Side-chain replacements in a minibinder against a DUF1330 protein

The target is a DUF1330 domain-containing protein, and the chain shown may be one domain of it.

Target sequence: MPAYVVLTREHTHDAQEMQRYSEKAKAAREGHDPQPLAFYGDFEVLEGSAMEGAVILRFPNMAAARAWYESPAYQEARKHRFLGADYRVFMVEGLEEA

The site spans a helical stretch of the target and the neighbouring strands and loops. The binder is a helical minibinder of 83 residues.

Starting binder: SFSGLSKKEKAELVAIFRPRRAVQVVILGILEKKANRLKKKKAKNDGKKADKIQKQIETVKRQAVKKIDAIDAYEWMIDDLQR

Here is the predicted structure of the unmutated complex.
């Protein structure tokens, strides 16, 4: 069962902190297998609150997604994401692939 | 992903993406300097003038984050091509 991590950026507070997050999050991918399915592409909000962009990452399974999210390197990067912007972040198990 | 490309085709794409990433880095630096100038200009003003300058600062912040997003995207594609 694949896993999907969805990150929506709701509001940017500090672009320099977002740059620091970007650099540290790149380093935090080492040893993990995120596949970017969407990475701040053009978007349209069809319902609900405005947002600034979105990322969808695919992982082999929920345990792999959790291992990445809870890794020390990603948790360090996340501190800068909290300073840089408001996000909603969740993970969801996908359907069985044929 | 780029799994259907030959080694030569992958190298050609990396050669295209690297200068495109570098351009985004330069633009990000320009935007950071512009934001700093606008912050100094805002500090010298009040009322409606300061509010207008603050809107310009918010526009520059949104532009800067889009460049950060683009830099990240090029880095992921380059890394994937070189796996």
């Amino acid at each position: 069962m694949p896993a999907y991590v969805v990150l929506t950026r709701e509001h940017t507070h500090d672009a320099q902190e977002m740059q620091r997050y970007s650099e540290k999050a790149k380093a935090a991918r080492e040893g993990h297998d995120p596949q970017p399915l969407a990475f701040y592409g053009d978007f349209e909000v069809l319902e609900g609150s405005a947002m600034e962009g979105a990322v969808i990452l695919r992982f082999p399974n929920m345990a792999a997604a959790r291992a990445w999210y809870e890794s020390p390197a990603y948790q360090e990067a996340r501190k800068h994401r909290f300073l840089g912007a408001d996000y909603r972040v969740f993970m969801v198990e996908g359907l069985e692939e044929a | 992903s780029f799994s259907g490309l030959s080694k030569k085709e992958k190298a050609e794409l990396v050669a295209i993406f690297r200068p495109r990433r570098a351009v985004q880095v330069v633009i990000l630096g320009i935007l950071e300097k512009k934001a700093n100038r606008l912050k100094k200009k805002k500090a010298k003003n009040d009322g409606k003038k300061a509010d207008k300058i603050q809107k310009q600062i918010e526009t520059v912040k949104r532009q800067a984050v889009k460049k950060i997003d683009a830099i990240d995207a090029y880095e992921w594609m380059i890394d994937d091509l070189q796996r």

All structures and all shifts in binding described here come from computation, not experiment. Each mutant is made from, and compared with, the best design so far, called the template.

1. What do L28N, V65W and D72L do together? Binder Leu28 grazes target Gln19, Val65 rests on target Thr12 and Ala15, and Asp72 hydrogen-bonds to target Ser22 and touches Phe39. The mutant is a poorer predicted binder. The pose shifts, with Trp65 meeting target Glu52 and Leu72 lying against target Met18, Ser22 and Tyr40. Added bulk may displace the helix, but no single replacement can be blamed.

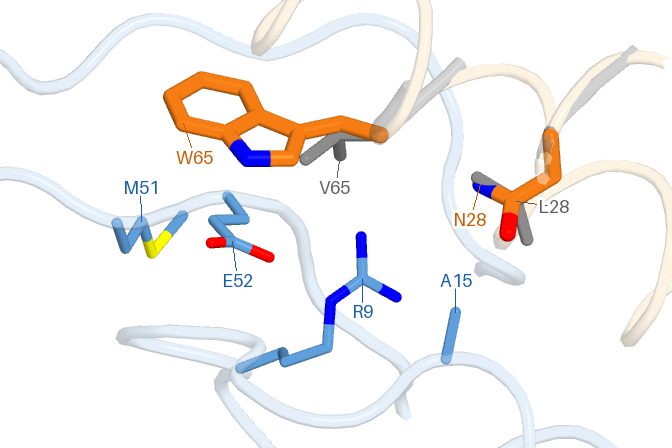
V65W and L28N near target Arg9, Ala15, Met51 and Glu52, with the old binder laid onto the new pose (old side chains gray, new ones orange, target residues blue). Only one of the repeated predictions is pictured each time, with dashes for its possible hydrogen bonds; some don't hold up in repeat predictions, and the text doesn't count them.

2. What follows from I68N, D69W and D72T? Binder Ile68 touches target Gln19, Asp69 forms a salt bridge with target Arg9 and touches Tyr40, and Asp72 meets target Ser22 and Phe39. Computed binding goes down sharply. No reliable pose emerges, perhaps because nonpolar packing and a charge pair are removed at once.

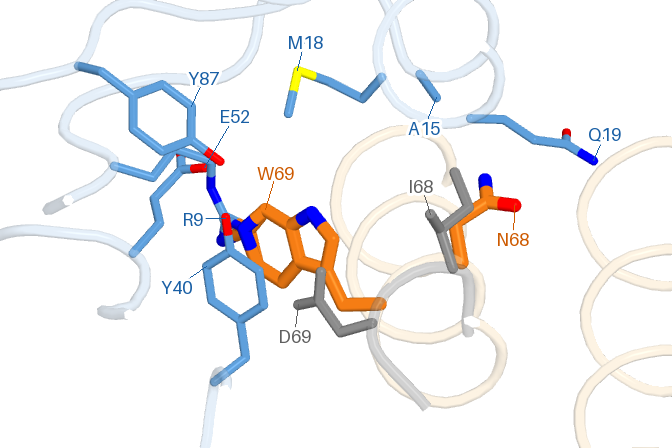
D69W and I68N, with target residues including Arg9, Gln19 and Tyr40.

3. How does W76Q fare? The binder's Trp76 lies against target Arg29, Pro34, Pro36 and Leu57. This mutant is predicted to bind far worse and cannot be placed with confidence. A small, polar glutamine probably cannot cover this largely nonpolar patch as the broad indole ring does.

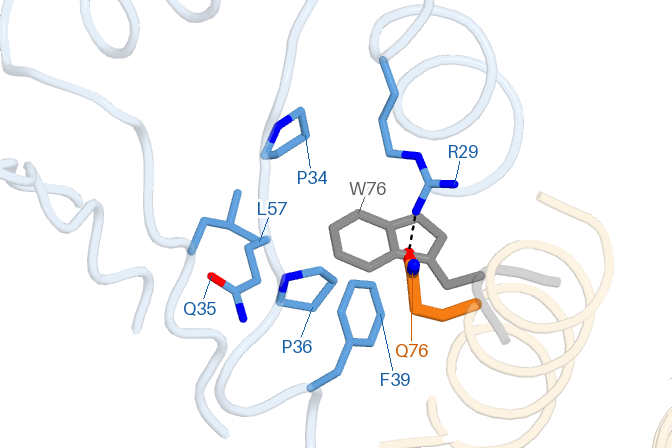
W76Q among target Arg29, Pro34, Pro36, Phe39 and Leu57.

4. What about D72A, which removes the binder carboxylate that hydrogen-bonds to target Ser22 beside Phe39? The mutant is a far better predicted binder and becomes the template. Ala72 still touches Phe39, while binder Ile68 gains target Ala15, and binder Asp80 and the Trp76 backbone engage target Arg29. Binder Glu75 loses its salt bridge to target Lys26. A methyl group likely fits this close approach better than a charge that is costly to bury.

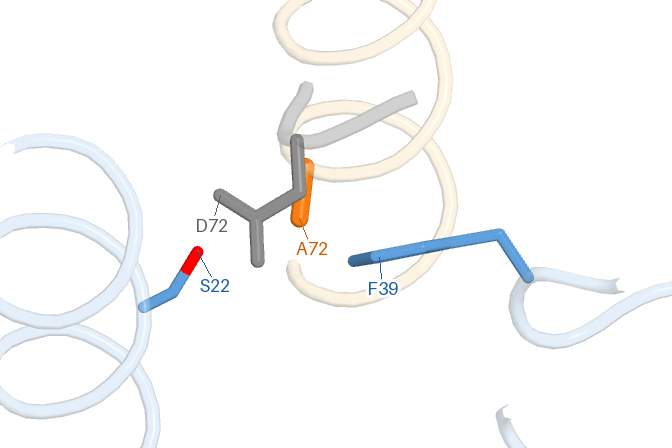
D72A beside target Ser22 and Phe39.

5. What happens with A35L, K61T and D79E? Binder Ala35 has no lasting contact, Lys61 touches target Thr12 and His13 and bonds to the latter's backbone, and Asp79 pairs with target Arg29. Computed binding goes up, and all three replacements are carried forward. Leu35 grazes target Ala15, Thr61 touches Thr12, and Glu79 keeps the salt bridge. Binder Val65 and Ile68 now reach target Met18, and Glu75 regains target Lys26, though Arg29 loses its bonds to binder Trp76 and Asp80. Closer packing on Met18 may help, but the credit cannot be divided.

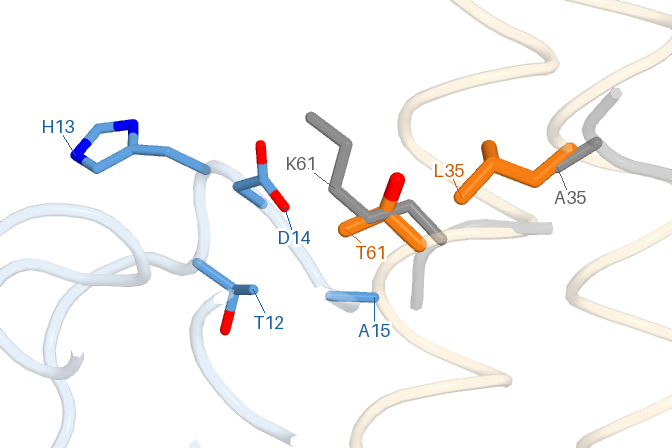
K61T and A35L near target Thr12, His13, Asp14 and Ala15.

6. Does A64V matter, given that binder Ala64 only brushes target Ala15? Computed binding is about the same, so the template stays. Val64 settles against Ala15, but binder Ile68 loses target Ala15 and Met18, and the changes may cancel.

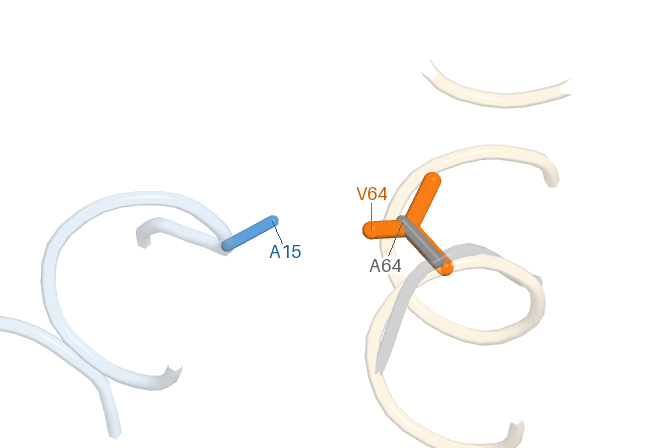
A64V beside target Ala15.

7. What is the effect of D69Q, where binder Asp69 pairs with target Arg9 and rests on Tyr40? The mutant is predicted to bind about as well and is not kept. Gln69 hydrogen-bonds to target Arg9, Tyr40 and Tyr87, which plausibly makes up for the missing salt bridge.

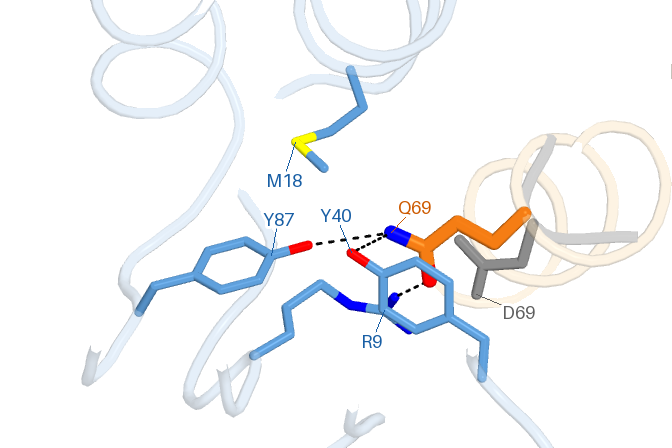
D69Q with target Arg9, Met18, Tyr40 and Tyr87.

8. How does W76Q behave in the present template? Binder Trp76 now covers target Phe39 as well as Arg29, Pro34, Pro36 and Leu57. By the model, the mutant is much less likely to bind. Gln76 hydrogen-bonds to Arg29 and touches Pro36 and Phe39, but misses Pro34 and Leu57. The polar bond seems a poor exchange for buried nonpolar surface.

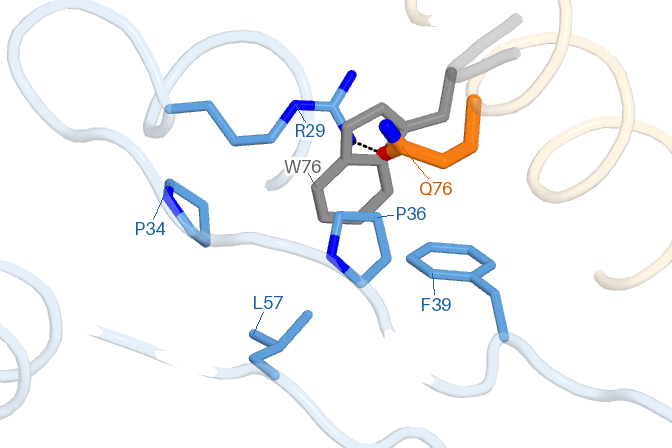
W76Q with target Arg29, Pro34, Pro36, Phe39 and Leu57.

9. What comes of E32Y, V65Y and A73E? Binder Glu32 skims target Gln19, Val65 sits against target Thr12, Ala15 and Met18, and Ala73 touches target Phe39. The mutant is predicted to bind worse. Both tyrosines add packing and hydrogen bonds, so the new contacts do not explain the result. Possible costs are the charge of Glu73 against Phe39 and the lost bridge from binder Glu75 to target Lys26.

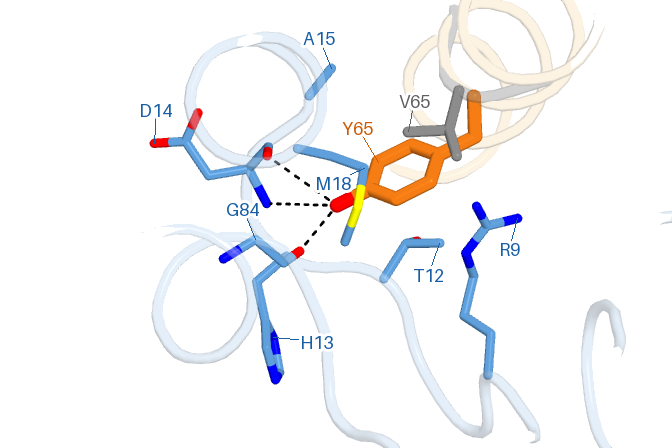
V65Y among target Arg9, Thr12, Asp14, Ala15, Met18 and Gly84.

10. How do V65N and I68W fare as a pair? Binder Val65 and Ile68 share target Ala15 and Met18, and touch target Thr12 and Gln19 respectively. The result is a far poorer predicted binder with no dependable pose. Either a polar amide or an oversized ring could disrupt this packing.

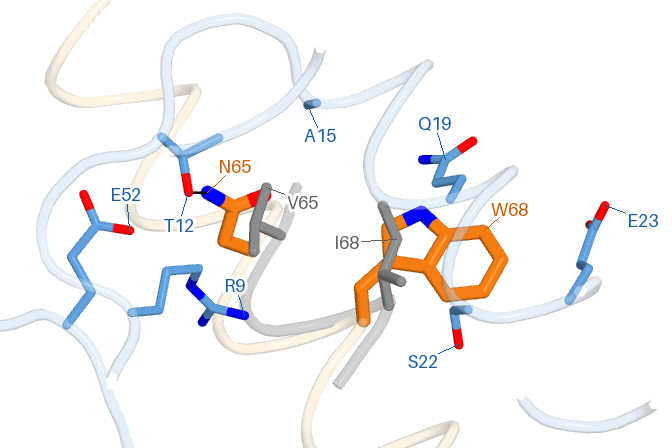
V65N and I68W, with target residues including Thr12, Ala15, Gln19 and Ser22.

11. What does L28K do on the binder's first helix, where Leu28 scarcely reaches target Gln19? The mutant is more likely to bind, by the model, and becomes the template. Lys28 hydrogen-bonds to Gln19, while binder Thr61 gains target Asp14 and binder Arg62 gains target Glu52. A long side chain ending in an amine probably suits the glutamine's amide better than leucine does.

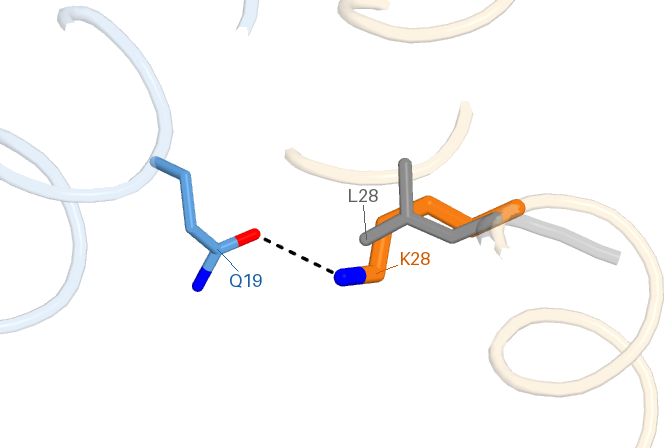
L28K beside target Gln19.

12. What if V65S puts a hydroxyl where binder Val65 meets target Thr12, Ala15 and Met18? Computed binding goes down steeply. Ser65 hydrogen-bonds to Thr12 but loses Ala15 and Met18, which suggests that nonpolar packing is the valine's main contribution.

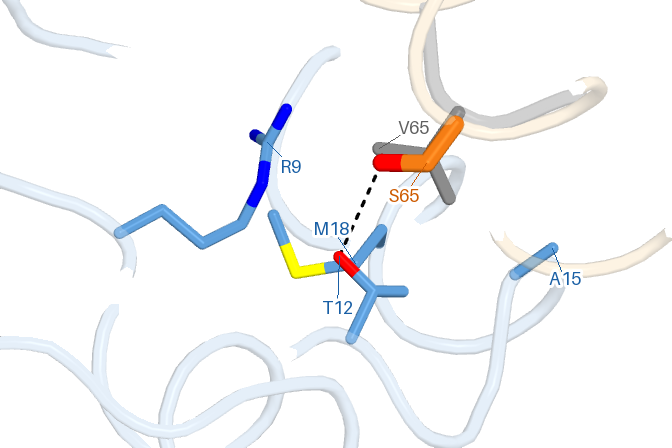
V65S with target Arg9, Thr12, Ala15 and Met18.

13. How does A72L compare with the template, whose Ala72 touches only target Phe39? It is a poorer predicted binder. Leu72 reaches target Ser22 too, but its bulk may hold the helix away from the surface.

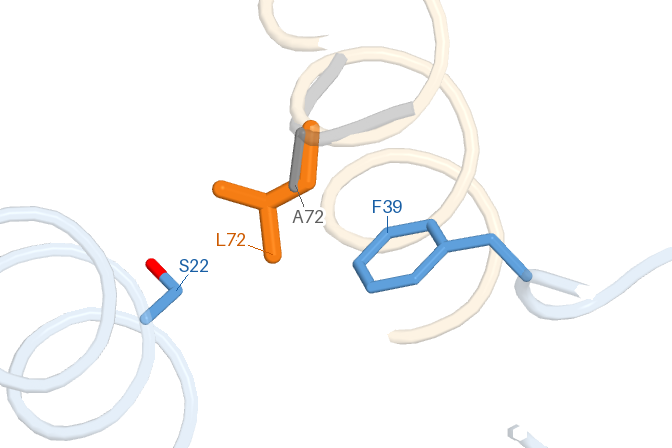
A72L beside target Ser22 and Phe39.

14. What results from R62Y, A72F and W76M? Binder Arg62 touches target Glu52, Ala72 touches target Phe39, and Trp76 covers the patch around target Pro36. The mutant is predicted to bind worse. Tyr62 keeps Glu52 and Phe72 spreads to target Ser22, Ala25 and Lys26, but Met76 gives up target Pro34, Pro36 and Leu57. Crowding at 72 and lost coverage at 76 would both fit the single replacements, though neither is isolated here.

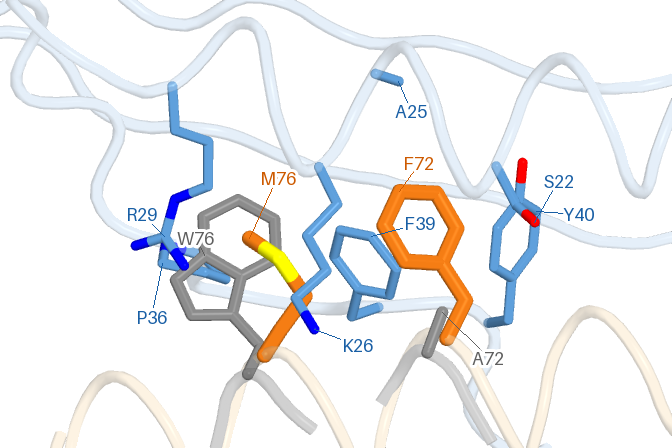
W76M and A72F, with target residues including Ser22, Lys26, Arg29, Pro36 and Phe39.

15. What about K66Y with E79Y? Binder Lys66 lightly touches target Glu52, and Glu79 forms salt bridges with target Lys26 and Arg29. Computed binding goes down. Tyr66 finds no stable partner, and Tyr79 simply leans on Arg29. Losing the charge pairs is a plausible cause, although either replacement could contribute.

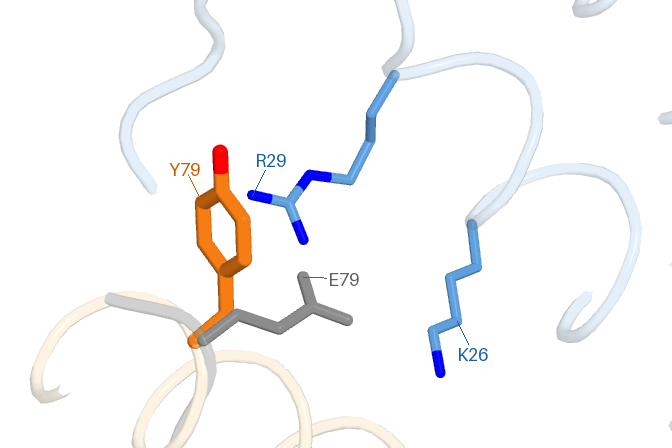
E79Y near target Lys26 and Arg29.

16. What does A72I do, placing a branched side chain where binder Ala72 meets target Phe39? By the model, this mutant is less likely to bind. Ile72 adds target Ser22, while binder Ile68 loses target Met18. As with leucine, the space seems too tight.

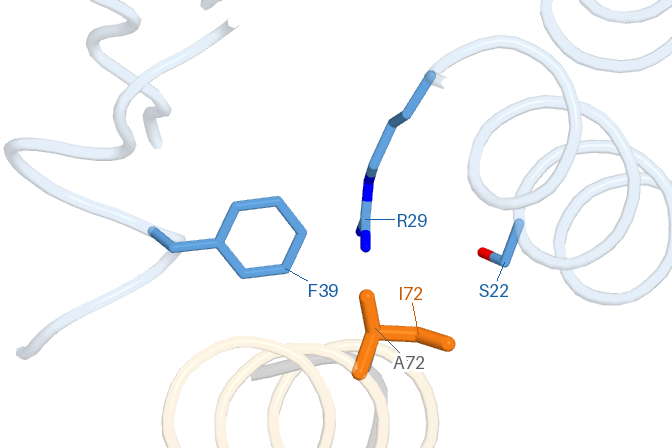
A72I with target Ser22, Arg29 and Phe39.

17. How does V65E fare, where binder Val65 rests on target Thr12, Ala15 and Met18? It is predicted to bind far worse, and its placement is uncertain. A carboxylate would likely shed water at a cost on this patch, and nearby target Glu52 might repel it.

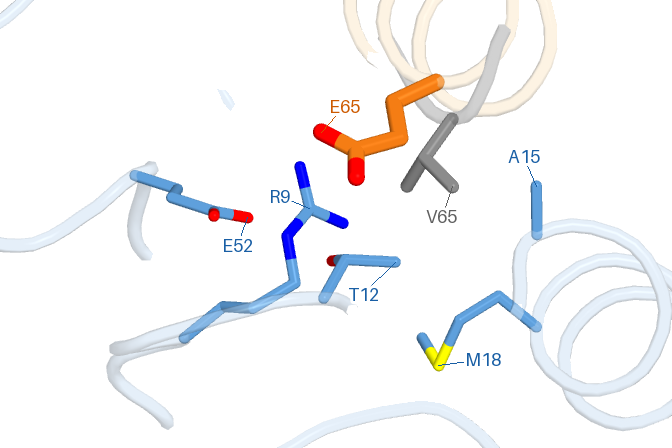
V65E among target Arg9, Thr12, Ala15, Met18 and Glu52.

18. What do A64V and D80L do together? Binder Ala64 grazes target Ala15, and Asp80 has no persistent contact in this template. The mutant is a better predicted binder, and both replacements are kept. Val64 rests on Ala15 and Leu80 on target Pro36, extending the nonpolar contact at both ends of the site. A64V alone made little difference in an earlier template, which points to Leu80 or the combination, but D80L is never tested alone.

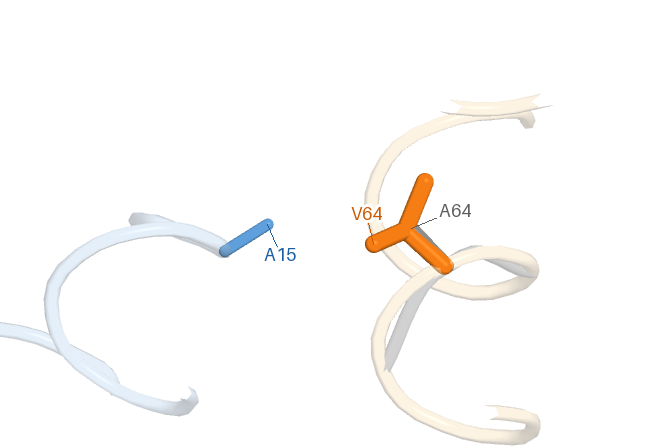
A64V next to target Ala15.

Mutant 18 is the best design overall. It carries L28K, A35L, K61T, A64V, D72A, D79E and D80L, has a confidently modelled interface, and is predicted to bind far better than the start.

Final binder: SFSGLSKKEKAELVAIFRPRRAVQVVIKGILEKKLNRLKKKKAKNDGKKADKIQKQIETVTRQVVKKIDAIAAYEWMIELLQR

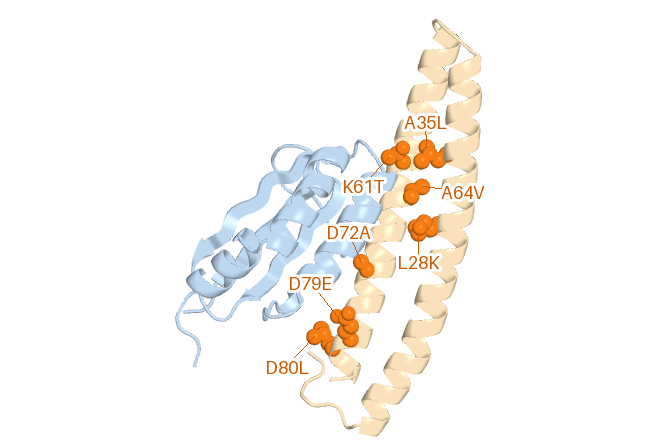
The whole final complex, with the target pale blue, the binder pale orange and side chains that differ from the start as orange spheres.

The predictions favor an interface carried by the binder's second helix, especially positions 65, 72 and 76. Position 76 does best with tryptophan, spread over target Arg29, Pro34, Pro36, Phe39 and Leu57. Position 65 suits a compact nonpolar valine against target Thr12, Ala15 and Met18, and position 72 a small alanine against target Phe39.

Around this core, the favored design has Ile68 on target Met18 and Gln19, nonpolar side chains at binder positions 64 and 80, and Lys28 bonding to target Gln19. Binder Glu75 and Glu79 face target Lys26 and Arg29, and either aspartate or glutamine at binder position 69 serves target Arg9. The predictions argue against polar or charged side chains at 65, charge or bulk at 72, and smaller substitutes for Trp76. Large aromatics at 65 also fare poorly, though they are tried only alongside other replacements.